Researcher: The target is the sulfur carrier protein ThiS from Hydrogenedentes bacterium: MMTESITIIVNGESKTLAPETTLSMLLDDLGIDQQTTVALRNEEIVERAAFAQTKLEQGDTLELVAFVRGG

The starting nanobody, numbered sequentially along its chain, is: QVQLQESGGGSVQAGGSLRLSCVASGSVSSIAATDWYRQAPGKQRELVAGIFSTGVAYYGDFVKGRFTISRDNAKNTVYLQMDSLKPEDTAVYYCAASLRGSISPDDIYWGHGTQVTVSS

A model of the two together, with the target as the first chain:
């Protein structure tokens, strides 16, 4: 395949991404504060410390929710 | 829109247990996750636990296995089971709902809160 984009589902909506996009990169592109985000990838929690190392793959399903952080 | 009603708060001695309930009404199919927060006097509101509509739970750092969140989809109810309660758990506990497709803290729906008081 040419540019080899991947397609994932984010909060129920399809998104086309470049290959090798990490969860951290996706959140940055969406303008989402990573420090106040809980991420569920393919029905497993992704720890915030792992956002930068989590490569998204074709067919991934993400649920992202915000939380209020003290301090 | 979504309305949330908490119940199950009260007074208990240290070491005791309480179960909080959060009943959702309105556009409940739009809820992606339901959370419990707490706020003690003079402190900021903090996440206790949450549960995705899929049933996957997550917990705040301080919980250490004493609290369990669960859901009953047929009743549109999320529960917080609190065991081995300590006086430091004294707070107003709030239910909160995040809607699908919304990823901003400003879009969280809040209940009115239920008081939990743990005495020595």

Modeller: All structures and binding outcomes here are computed, not measured.

Researcher: What does I108L in the binder's CDR3 do?

Modeller: It is predicted to stabilize the complex, so this mutant becomes the best design so far. Like the isoleucine before it, Leu108 only grazes the target's Ala66 and Val68. The differences lie elsewhere: the binder's Pro105 gains contact with target Phe67 and Val68, while its Gln44 loses target Gly70. Leucine branches farther from the backbone, which may help the loop settle against that hydrophobic stretch.

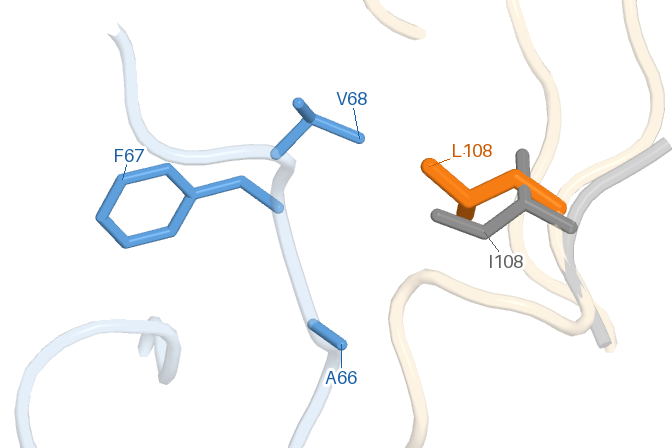
I108L is shown near target Ala66, Phe67 and Val68, with the old side chain gray, the new one orange and target residues blue. Only one of the repeated predictions is pictured each time, with dashes for its possible hydrogen bonds; the text goes by what most predictions agree on, which may be fewer bonds.

Researcher: With Leu108 in place, what about D35Y in CDR1?

Modeller: That mutant scores far below the best design so far. Asp35 lies at the fringe of the target's Ala66, and with tyrosine there, no reliable bound structure emerges. The large ring probably has too little room, though that is only an inference.

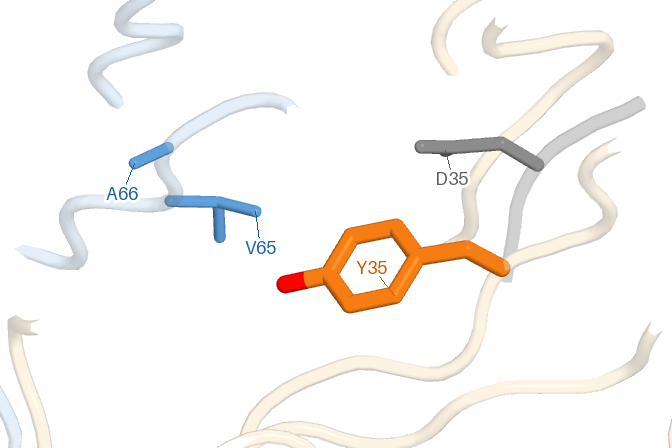
D35Y is shown with target Val65 and Ala66.

Researcher: And R100A in CDR3?

Modeller: It is predicted to destabilize the complex. Arg100 forms a salt bridge with Glu63 on a target strand, whereas the short, uncharged alanine makes no lasting contact. The binder's Pro105 also loses target Phe67, so the arginine may help position the loop. Arg100 stays.

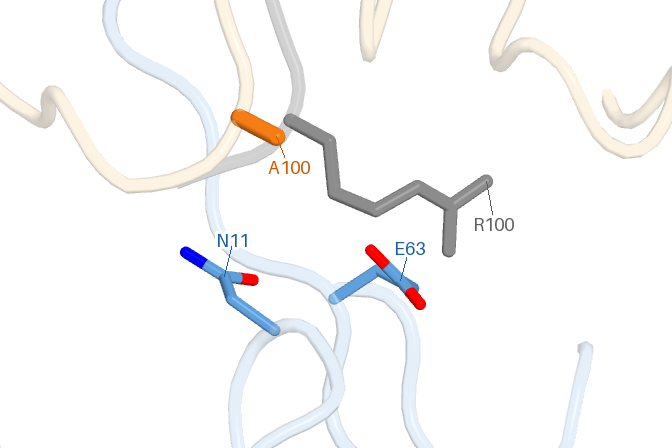
R100A is shown with target Asn11 and Glu63.

Researcher: How does A57T in CDR2 fare?

Modeller: It scores below the best design so far. Alanine and threonine alike only brush the target's Ile45. Nearby, the binder's Val56 gains contact with target Glu43, but its Phe52 loses Ile45. The branched threonine may nudge CDR2, trading away a more useful hydrophobic contact.

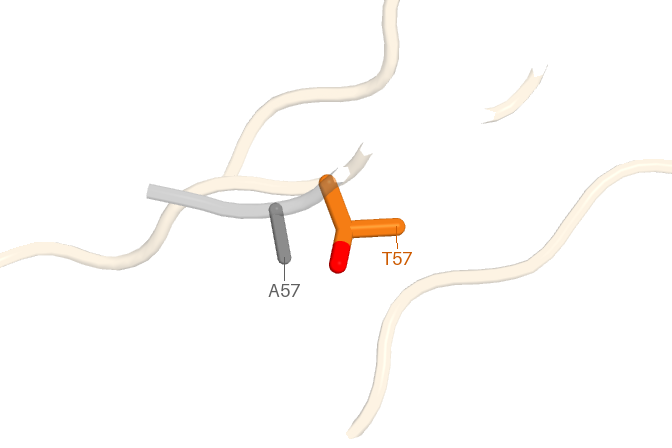
A57T is shown, with no target residue close enough to be drawn.

Researcher: What happens with I103G/S104R, both in CDR3?

Modeller: The pair is predicted to destabilize the complex greatly. Ile103 rests against the target's Ile32 and Leu64, and glycine, lacking a side chain, keeps neither. Ser104 skims target Ala66, while Arg104 skims Leu30 and Ile32 instead. The binder's Pro105 leaves target Phe67 and Val68 for Ile32, and its Ala33 loses target Val65. The loop seems to slip without its hydrophobic anchor, but either mutation could be responsible.

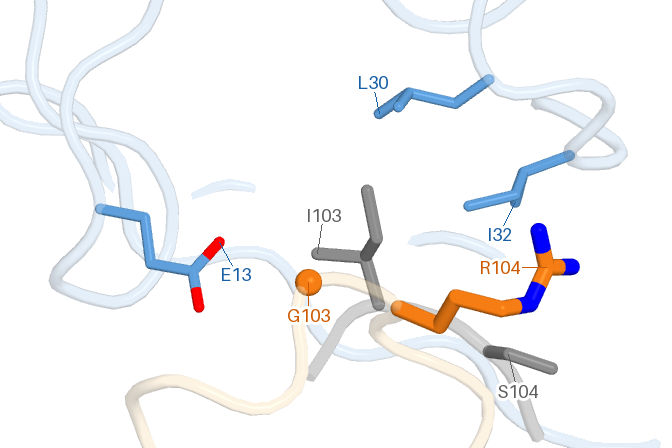
I103G/S104R is shown with target Glu13, Leu30 and Ile32, with the old binder laid onto the new pose.

Researcher: What about S98I/S104P, in the same loop?

Modeller: This one scores far below the best design so far. Ile98 touches the target's Val65, as serine does, and Pro104 lies against target Ile32 rather than near Ala66. Meanwhile, the binder's Pro105 loses target Phe67 and Val68, and its Phe52 loses target Ile45. Extra bulk at 98 or a stiffer backbone at 104 could displace the loop.

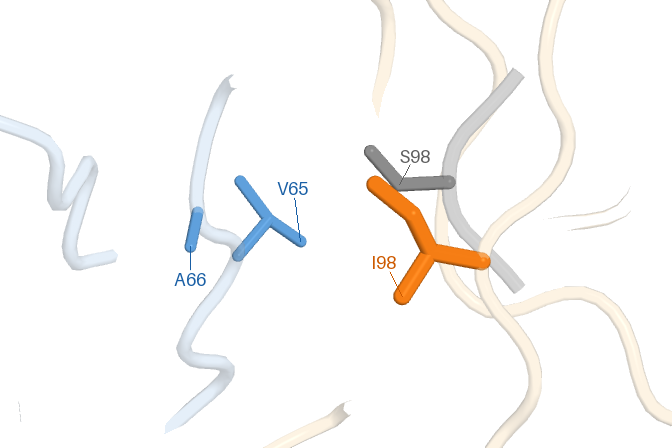
S98I is shown with target Val65 and Ala66.

Researcher: And S102T/L108Y, also in CDR3?

Modeller: A large destabilization is predicted, despite new hydrogen bonds. Ser102 only grazes the target's Leu64, whereas Thr102 bonds through backbone to target Asn11, as does the binder's Gly101. Tyr108 presses against target Ala66, which leucine merely brushes, and bonds to its backbone. However, the binder's Ala33 loses target Val65, its Phe52 loses target Ile45, and its Gln44 loses a hydrogen bond to the backbone of target Gly71. The local gains apparently come at the expense of the wider fit.

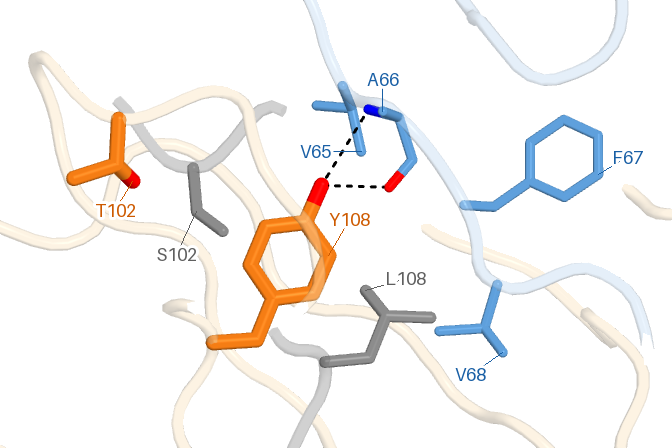
S102T/L108Y is shown with target Val65, Ala66, Phe67 and Val68.

Researcher: What does P105L do in CDR3?

Modeller: It scores far below the best design so far. Pro105 sits against the target's Ala66, Phe67 and Val68, but leucine retains only Ala66. Both are nonpolar, so proline's compact ring and restricted backbone are probably what suit this spot.

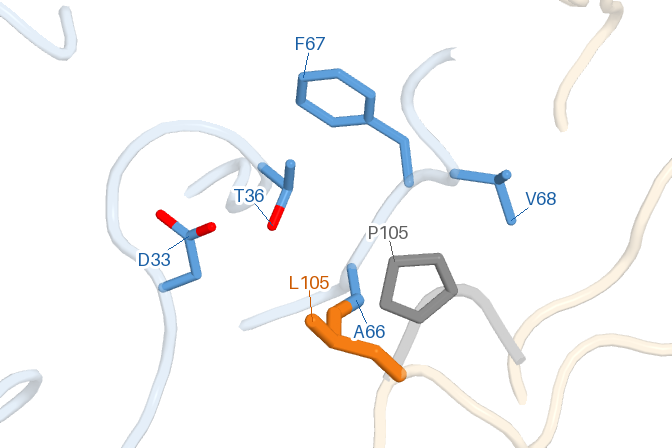
P105L is shown with target Asp33, Thr36, Ala66, Phe67 and Val68.

Researcher: How about A33L/F52W, in CDR1 and CDR2?

Modeller: Together they are predicted to destabilize the complex severely. Ala33 meets the target's Val65, and Phe52 covers Val38, Leu40, Ile45, Glu63 and Val65, a mostly hydrophobic patch. The mutant has no dependable pose. Enlarging two residues that both face Val65 may overcrowd it, although neither can be blamed alone.

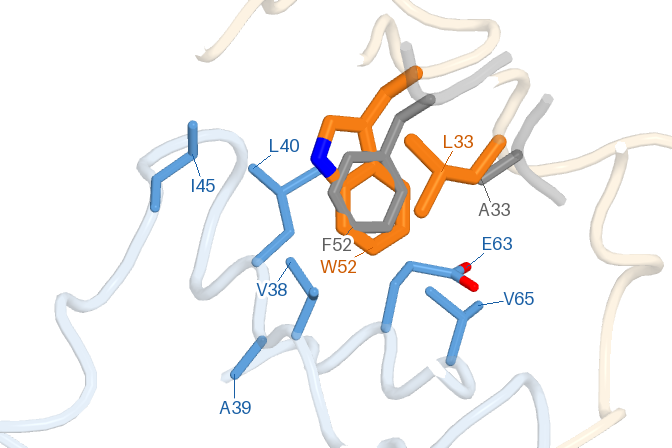
A33L/F52W is shown with target Val38, Ala39, Leu40, Ile45, Glu63 and Val65.

Researcher: And V56I/Y58F in CDR2?

Modeller: They score below the best design so far. Ile56 keeps valine's contacts with the target's Leu40 and Ile45. Tyr58 touches target Val38 and Ile45, while Phe58, lacking the hydroxyl, touches Val38 and Val65. The binder's Phe52 also loses Ile45, and its Pro105 loses target Val68. Even these conservative changes seem to loosen the fit around Ile45.

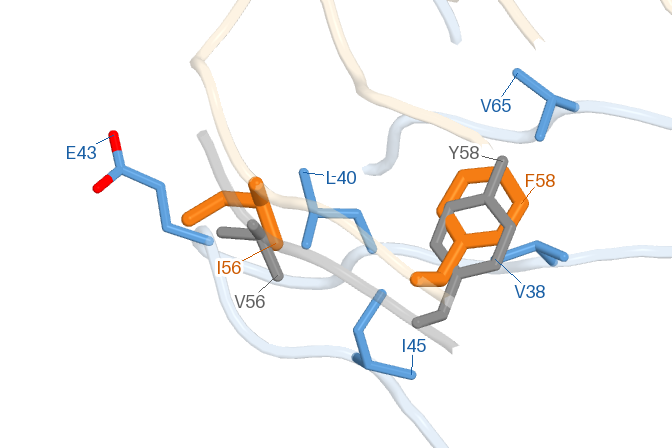
V56I/Y58F is shown with target Val38, Leu40, Glu43, Ile45 and Val65.

Researcher: What comes of D35E/T54V, in CDR1 and CDR2?

Modeller: This pair is predicted to stabilize the complex and is carried forward as the best design so far. Where Asp35 only grazes the target's Ala66, Glu35 reaches Phe67. Its extra methylene plausibly adds reach without tyrosine's bulk. Val54, like threonine, is in marginal contact with target Leu40, though a methyl may suit that neighbour better than a hydroxyl. The new contact belongs to Glu35, but the benefit could come from either mutation.

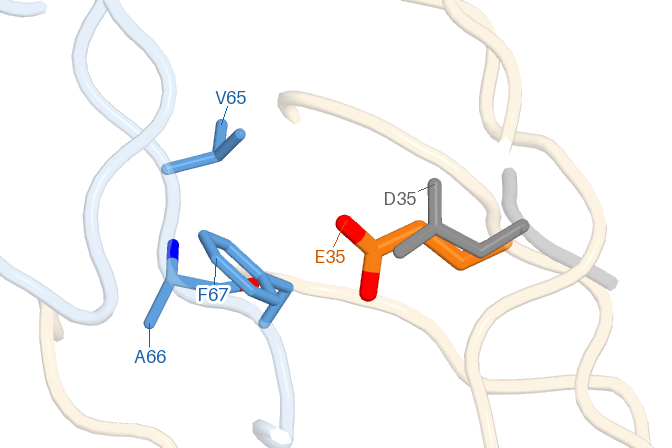
D35E is shown with target Val65, Ala66 and Phe67.

Researcher: Building on that, what about S98A/I103V in CDR3?

Modeller: The mutant scores above the best design so far and takes its place. Ala98 still meets the target's Val65, and Val103 still meets target Ile32 and Leu64, so the contacts don't explain the gain. Removing a hydroxyl beside a valine could help, as could a slightly smaller anchor at 103.

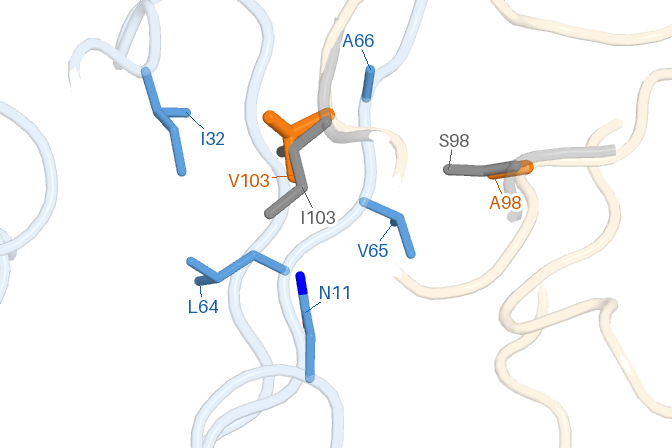
S98A/I103V is shown with target Asn11, Ile32, Leu64, Val65 and Ala66.

Researcher: What does V56T do in CDR2?

Modeller: It scores about level with the best design so far, so Val56 remains. Threonine has a similar shape, keeps the contacts with the target's Leu40 and Ile45, and adds a hydrogen bond to the backbone of target Glu43. That bond may only repay the cost of taking a hydroxyl out of water.

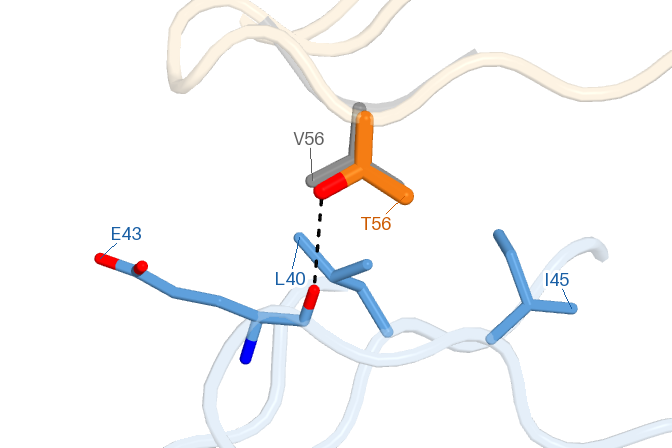
V56T is shown with target Leu40, Glu43 and Ile45.

Researcher: And R100K/V103Y in CDR3?

Modeller: The prediction is that they destabilize the complex. In the best design so far, Arg100 lies against the target's Asn11 rather than pairing with Glu63. Lysine keeps the charge but has no consistent contact, suggesting that arginine's reach and flat end group matter. Tyr103 touches target Ile32 and Leu64, as valine does, so its bulk finds no new partner. Either mutation could account for the drop.

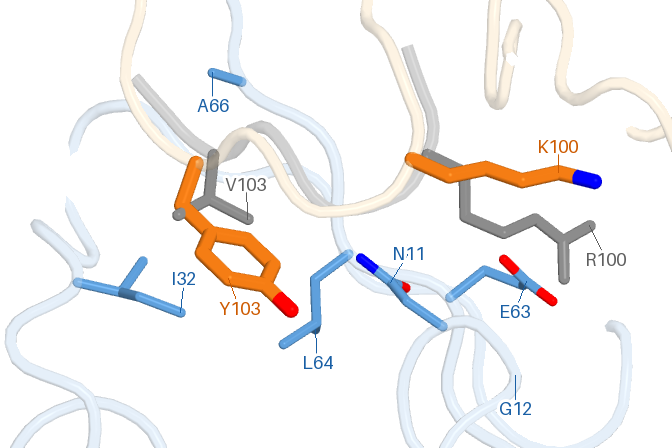
R100K/V103Y is shown with target Asn11, Gly12, Ile32, Glu63, Leu64 and Ala66.

Researcher: What about L108I, which restores the starting residue in CDR3?

Modeller: It scores below the best design so far. Leu108 just brushes the target's Ala66 and Val68, while isoleucine makes firmer contact with Phe67, so contacts don't explain this result. It does agree with the earlier comparison favoring leucine, which is kept.

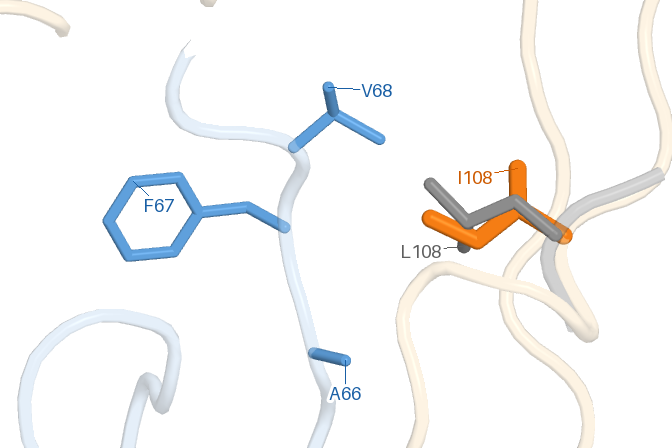
L108I is shown with target Ala66, Phe67 and Val68.

Researcher: How does F52L/L108V fare, in CDR2 and CDR3?

Modeller: It is predicted to destabilize the complex greatly, and no convincing pose is found. Leucine probably cannot cover the patch around the target's Val38, Leu40, Ile45 and Val65 as the Phe52 ring does. Leu108 has only glancing target contacts, but valine branches near the backbone like the less favored isoleucine, so it may contribute too.

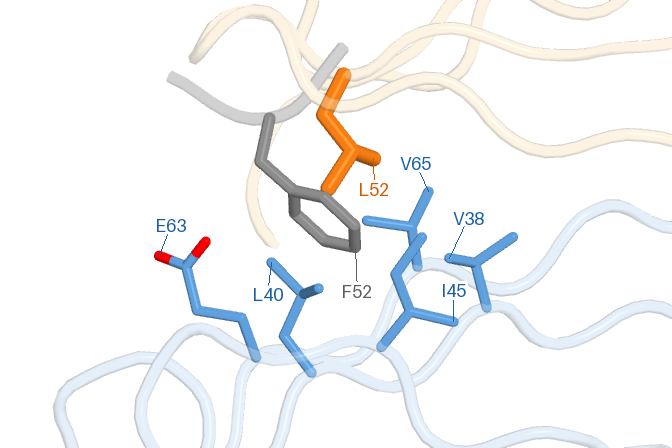
F52L is shown with target Val38, Leu40, Ile45, Glu63 and Val65.

Researcher: Which design is best overall?

Modeller: The one carrying D35E/T54V/S98A/I103V/I108L, which scores far above the start and has a confidently predicted interface: QVQLQESGGGSVQAGGSLRLSCVASGSVSSIAATEWYRQAPGKQRELVAGIFSVGVAYYGDFVKGRFTISRDNAKNTVYLQMDSLKPEDTAVYYCAAALRGSVSPDDLYWGHGTQVTVSS

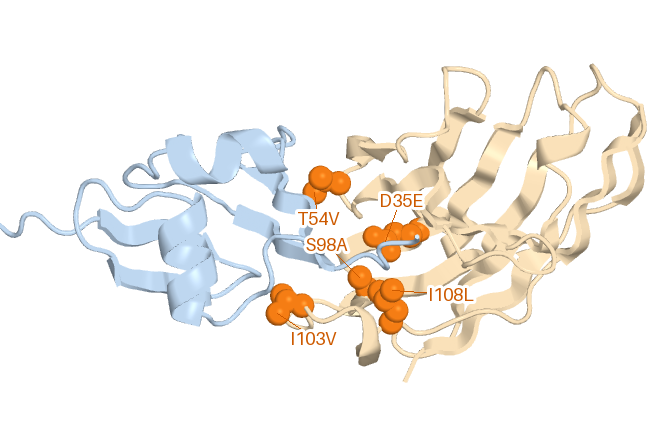
The whole final complex is shown with the target pale blue, the binder pale orange and side chains that differ from the start as orange spheres.

Researcher: So what does this target want from a binder?

Modeller: The predictions favor a closely fitted, mostly hydrophobic surface. Against the target's strands and nearby Ile45, they favor the binder's aromatic Phe52 and Tyr58, with valine or threonine at 56 and small Ala33 and Ala98 facing target Val65. In CDR3, they favor a modest aliphatic residue at 103 against target Ile32 and Leu64, proline at 105 against target Thr36, Ala66, Phe67 and Val68, arginine at 100 and leucine at 108.

The target's tail is held by the binder's Glu35 and Leu47 at Phe67, its Tyr37 and Trp110 at Val68, and hydrogen bonds from its Tyr37 and Gln44 to the backbone of Val68 and Gly71. Those framework residues are never varied, so their role is inferred from contacts.

The predictions disfavor tyrosine at 35, threonine at 57, and replacing Arg100 or Pro105. They also disfavor mutants that resize Phe52, enlarge 33 or 98, strip 103 or alter 104, although those changes appear only in pairs. Extra hydrogen bonds bring no predicted gain here, and the favored designs keep the existing packing intact.